# A minibinder for a Saccharopolyspora transcription antitermination regulator

The target is a transcription antitermination regulator from Saccharopolyspora.

Target sequence: MGRLRDSADEFAFTMAEVARELMQARTVTETLVRVSQLCVETVPGCDHAGVLLVRGEQVQTLASTSQLVVDSDRAQGELREGPCYDAARDATWFRVVHMGAEKRWPRYAPRARELGIGAMMGFQLFTDSDQLGALDMYADQPYGFTAMSEQLAWIFASHATVAVAASRAGDQLRLSE

Starting binder: MDFKKAKLDLLIANLRKAHTAIFEFFIKYASNSGGDDPDEDDEEFSKEFSKLIKKIRKETKKVLKELKKIKKQ

All structures and effects described here are computed by a structural model, so they are plausible predictions that no measurement has verified.

## Around the target's M148–A166 helix

The binder is changed by R57->K and L67->M, both in its helix 2, and the predicted result is stronger binding. K57 lies against the target's W154 as the arginine did, and M67 takes over the leucine's contacts with the target's F126 and A165. With the same partners on both sides, any gain presumably comes from fit, perhaps from the flexible methionine, but we cannot separate the two replacements. This variant becomes the incumbent.

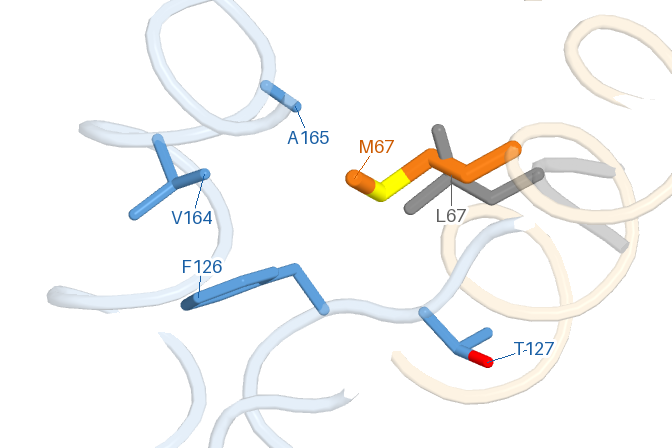
L67->M with the target's F126, T127, V164 and A165; in the close-ups, old side chains are gray, new ones orange and target residues blue. In every panel, a dashed line is a polar contact in that particular model; the text follows the consensus of the predictions, so the two can differ.

Swapped into the incumbent, R16->L in helix 1 and F49->H in helix 2 severely impair predicted binding. In the incumbent, R16 rests on the target's V162, and F49 sits among its M148, Q151, L152 and I155. The variant has no reliable bound pose to inspect. A polar histidine may suit that largely greasy patch poorly, though losing the arginine could matter too. Neither replacement is kept.

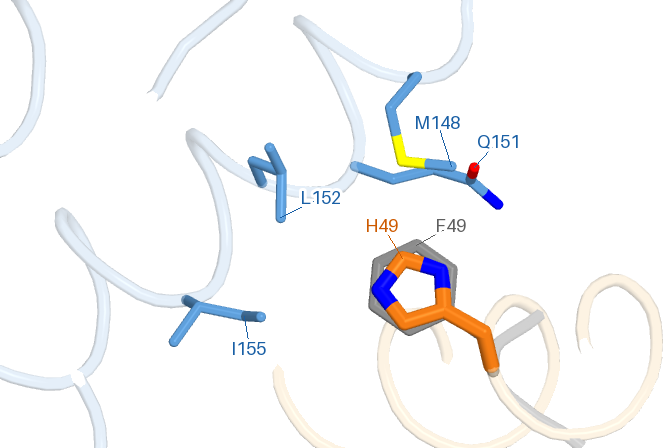
F49->H, with the variant laid onto the earlier design's pose, beside the target's M148, Q151, L152 and I155.

K57->F, in helix 2, is likely to be highly detrimental to binding relative to the incumbent. Phenylalanine still meets the target's W154, so the contacts alone do not explain the drop. Lysine and arginine can both lay a flexible chain along an indole and offer it a positive charge, which a rigid, neutral ring cannot do. That may be the difference, and K57 stays.

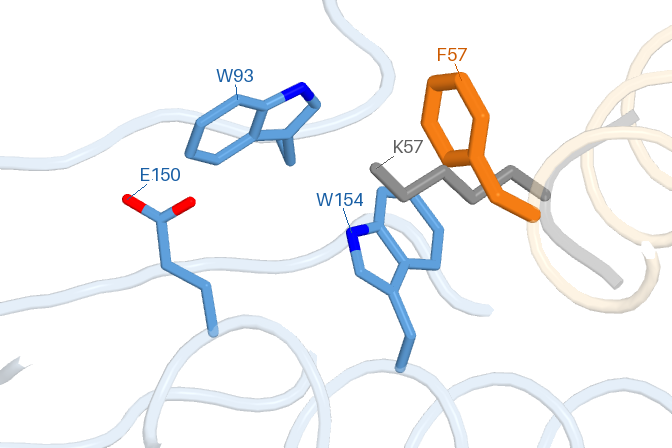
K57->F with the target's W93, E150 and W154.

## Helix 1, the loop and the far end of helix 2

The binder is changed by F26->R in helix 1 and L64->V in helix 2, and a large loss of predicted binding follows. F26 had covered the target's M15, A16 and I155, while L64 reached its T92 and Q124. The model now fails to place the binder with any certainty. A charge on that nonpolar surface is probably costly, and valine has less reach and less liking for helices than leucine. Either could contribute, and both are dropped.

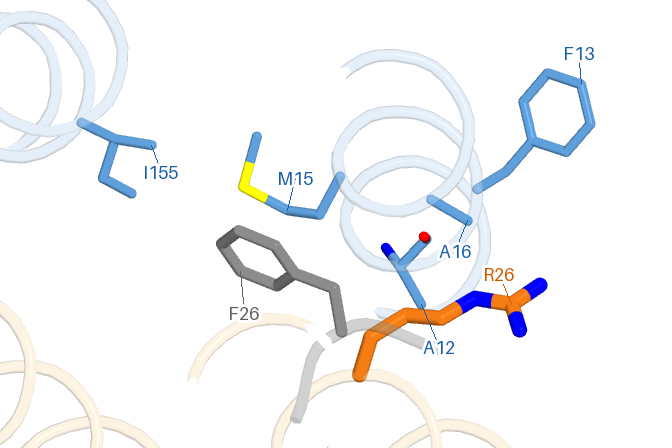
F26->R with the target's A12, F13, M15, A16 and I155.

Introduced into the incumbent's loop, G34->I leaves predicted binding about where it was. The glycine only grazes the target's D9, and the isoleucine finds no lasting partner. Added hydrophobic bulk seems to earn nothing without a surface to bury it against, so the incumbent stands.

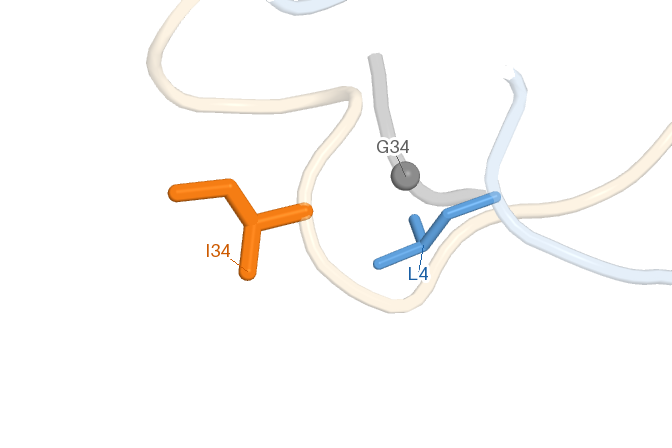
G34->I with the target's L4.

K71->A, near the end of helix 2, is likely to benefit binding. Both side chains touch D128 in a target loop, but the lysine shows no salt bridge to it. Elsewhere, binder A30 loses the target's F13 and binder L64 loses its T92, so added contact does not explain the gain. Perhaps alanine steadies the helix, or spares a long side chain from being confined. The variant is the new incumbent.

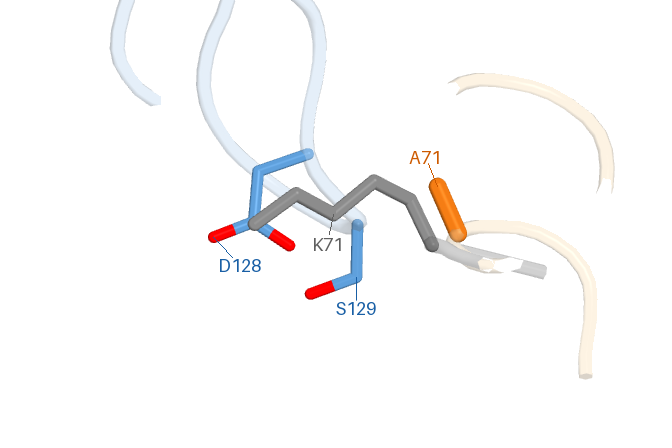
K71->A, with the old binder laid onto the new pose, beside the target's D128 and S129.

## The middle of helix 2 and the binder's ends

The binder is changed by I53->L and I56->G, a turn apart in helix 2, and predicted binding deteriorates sharply. I53 had rested on the target's Q151 and I155, and I56 on its W154. No dependable pose survives. Glycine is the natural suspect, since it removes a packing surface and loosens the helix, but the leucine is not tested alone. Both isoleucines remain in the incumbent.

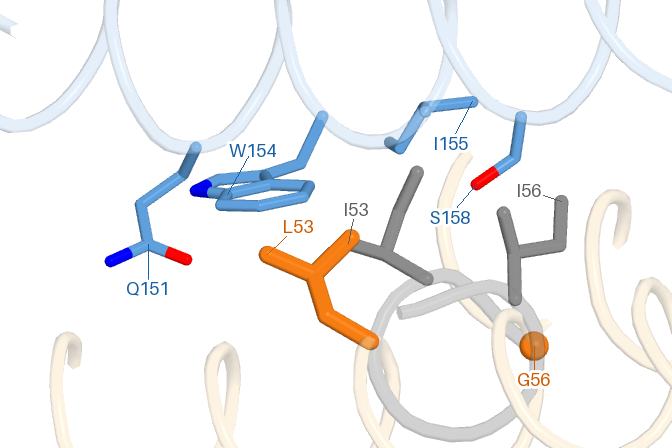
I53->L and I56->G with the target's Q151, W154, I155 and S158.

Swapped into the incumbent, I12->K in helix 1 and A71->L in helix 2 greatly weaken predicted binding. K12 touches the target's A165, as I12 did, and also A166. L71 stays against the target's D128, and binder L64 picks up T161. Contact is retained, so the trouble may be chemical: alanines offer nothing to a lysine's charge, and an aspartate is a poor neighbour for leucine. The pair is discarded.

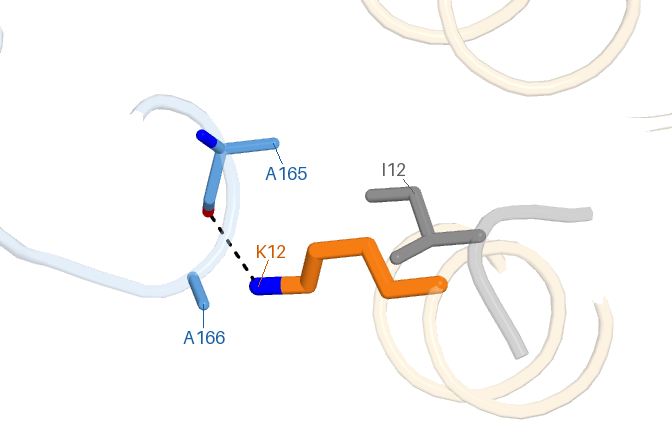
I12->K with the target's A165 and A166.

D2->S, at the start of helix 1, is likely to be about neutral for binding. Neither residue holds a steady contact with the target. Binder A30 and L64 regain the target's F13 and T92 with no clear benefit, suggesting that these contacts come and go at little cost. The incumbent keeps D2.

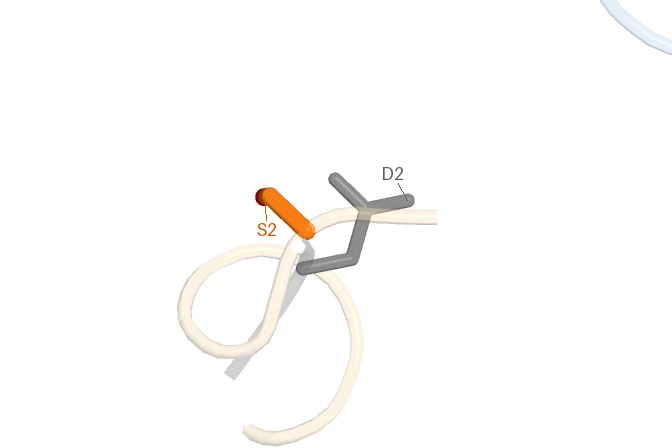
D2->S, with no target residue close enough to be drawn.

## Facing the target's A19, Q151 and I155

The binder is changed by I27->E in helix 1 and I53->K in helix 2, and the model predicts a major impairment. I27 had lain on the target's A16 and A19, and I53 on its Q151 and I155. The variant cannot be docked convincingly. Each replacement brings a charge to a mostly nonpolar contact, where shedding water would be expensive. We cannot apportion the loss, and neither is retained.

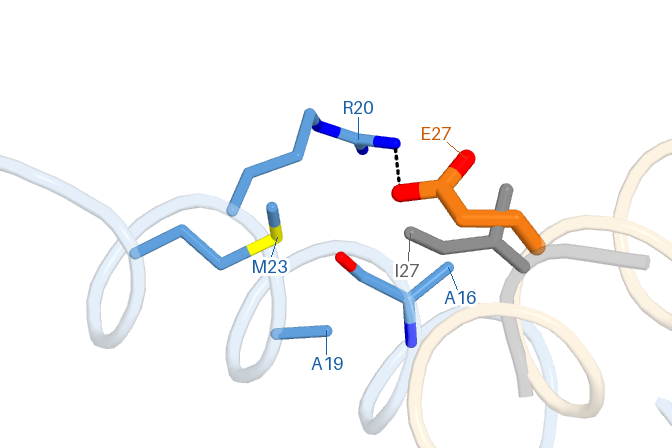
I27->E with the target's A16, A19, R20 and M23.

Placed in the incumbent, F23->W in helix 1 and V63->S in helix 2 reduce predicted binding. Binder F23 touched the target's A19, L22 and M23. The tryptophan keeps A19 and L22, gives up M23 and spreads onto M15, V18 and I155. S63 loses the valine's glancing contact with the target's T161, while binder L64 regains T92. The larger ring may crowd the site, or serine may weaken the helix. The incumbent is unchanged.

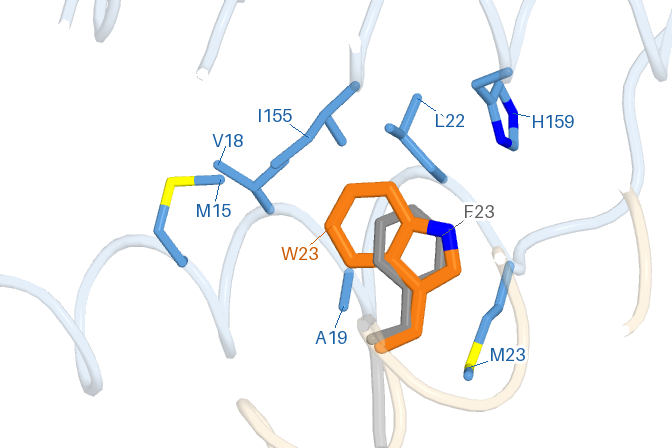
F23->W with the target's M15, V18, A19, L22, M23, I155 and H159.

F49->Y with T60->P, both in helix 2, is likely to be very damaging to binding. In the incumbent, F49 meets the target's F11, M148 and Q151, and T60 meets its W154. No trustworthy pose emerges for the variant. Proline lacks the backbone NH a helix needs and probably distorts this one, so we learn little about the tyrosine. Both are set aside.

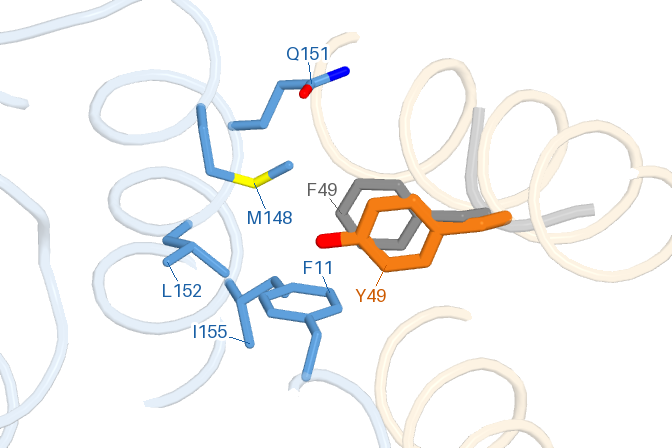
F49->Y, with the variant laid onto the earlier design's pose, beside the target's F11, M148, Q151, L152 and I155.

## The target's strand and neighbouring helices

The binder is changed by R16->Q in helix 1 and K68->E in helix 2, and predicted binding falls steeply. Q16 keeps the arginine's contact with the target's V162, but E68 only brushes the strand residue T127, on which the lysine rested. Binder K61 also leaves the target's W154, while V63 and L64 settle onto its T161. Both replacements remove positive charge, and the glutamate may be repelled by the target's nearby D90. That remains an inference, and neither goes forward.

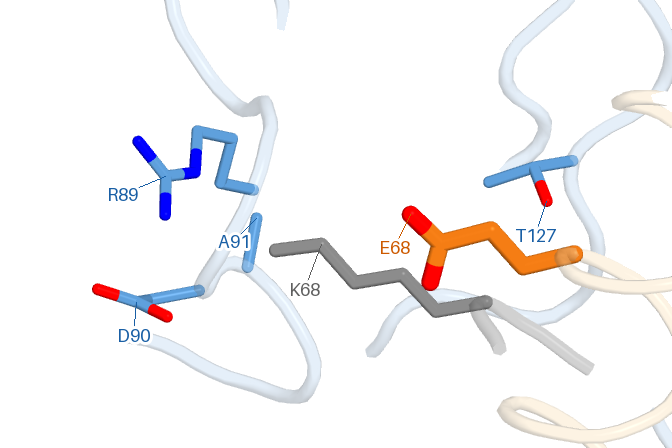
K68->E with the target's R89, D90, A91 and T127.

Swapped into helix 2 of the incumbent, K57->R and K68->M lower predicted binding. R57 still lies on the target's W154 and M68 on its T127, and binder L64 regains T92, so the contacts offer no clear explanation. The loss could reflect a preference for lysine at 57, the missing charge at 68, or both. The two lysines stay.

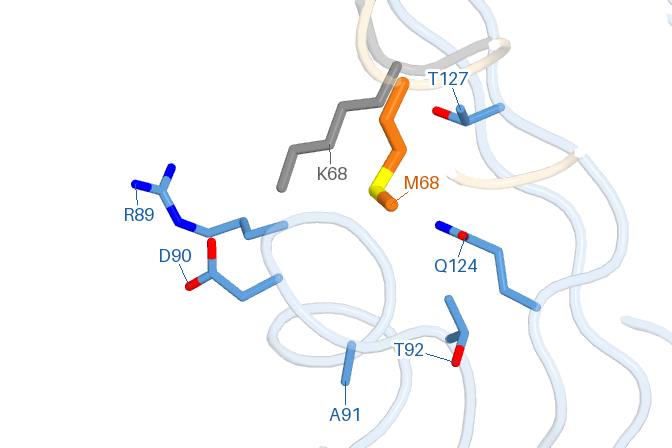
K68->M with the target's R89, D90, A91, T92, Q124 and T127.

F23->N in helix 1 with I53->V in helix 2 is likely to favor binding relative to the incumbent. N23 keeps the target's A19 but releases L22 and M23, while V53 retains Q151 and I155. Binder H19 loses its hydrogen bond to the backbone of the target's H159 and gains contact with V162. Binder A30 now reaches the target's F13, and F49 its I155. Smaller side chains may let the helices seat differently, though neither replacement can be credited alone. This variant becomes the incumbent.

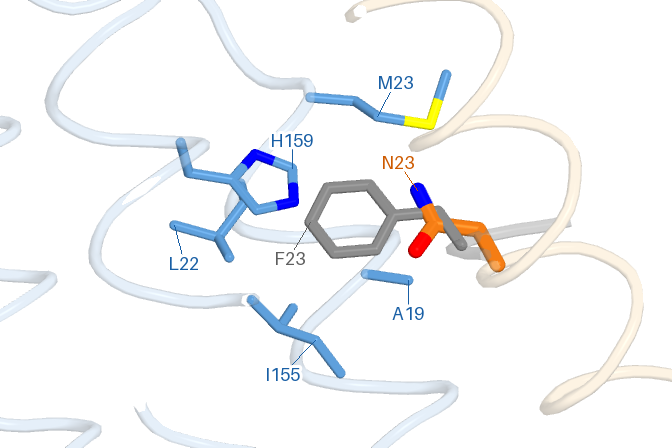
F23->N with the target's A19, L22, M23, I155 and H159.

## The whole interface

The best design carries F23->N, I53->V, R57->K, L67->M and K71->A. It is predicted to bind far better than the starting binder, and its modelled interface is confident.

Final binder: MDFKKAKLDLLIANLRKAHTAINEFFIKYASNSGGDDPDEDDEEFSKEFSKLVKKIKKETKKVLKEMKKIAKQ

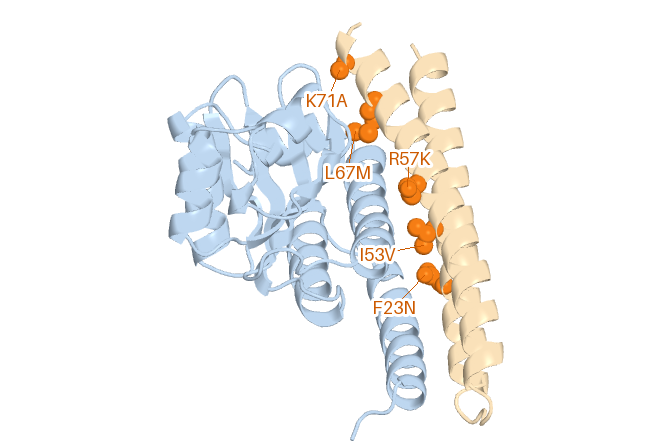
The final complex, with the target pale blue, the binder pale orange and the side chains that differ from the start as orange spheres.

The predictions favor two intact binder helices with a largely nonpolar face along the target's M148–A166 helix. From binder helix 1, I12 covers the target's A165 and A166, L15 and R16 meet V162, and I22 meets I155. Binder F26, Y29 and A30 cover the target's N-terminal helix between A8 and A16. From helix 2, F49, V53 and I56 gather around the target's I155, L64 lies on Q124, L125 and T161, and M67 meets F126 and A165. Polar anchors come from binder H19 and S50, which hydrogen bond to the target's S158 and Q151.

The favored side chains are lysine at binder position 57, against the target's W154, and alanine at 71, against its D128. Only these two are supported by single replacements. Paired replacements suggest keeping positive charge at 16 and 68, phenylalanine at 26 and 49, and modest size at 23 and 53. Binder positions 2 and 34 look tolerant.

The predictions argue against phenylalanine at binder position 57 and, less directly, against charges at 12, 26, 27 or 53 and glycine or proline in the middle of helix 2. Touching more of the target is not in itself enough to improve predicted binding.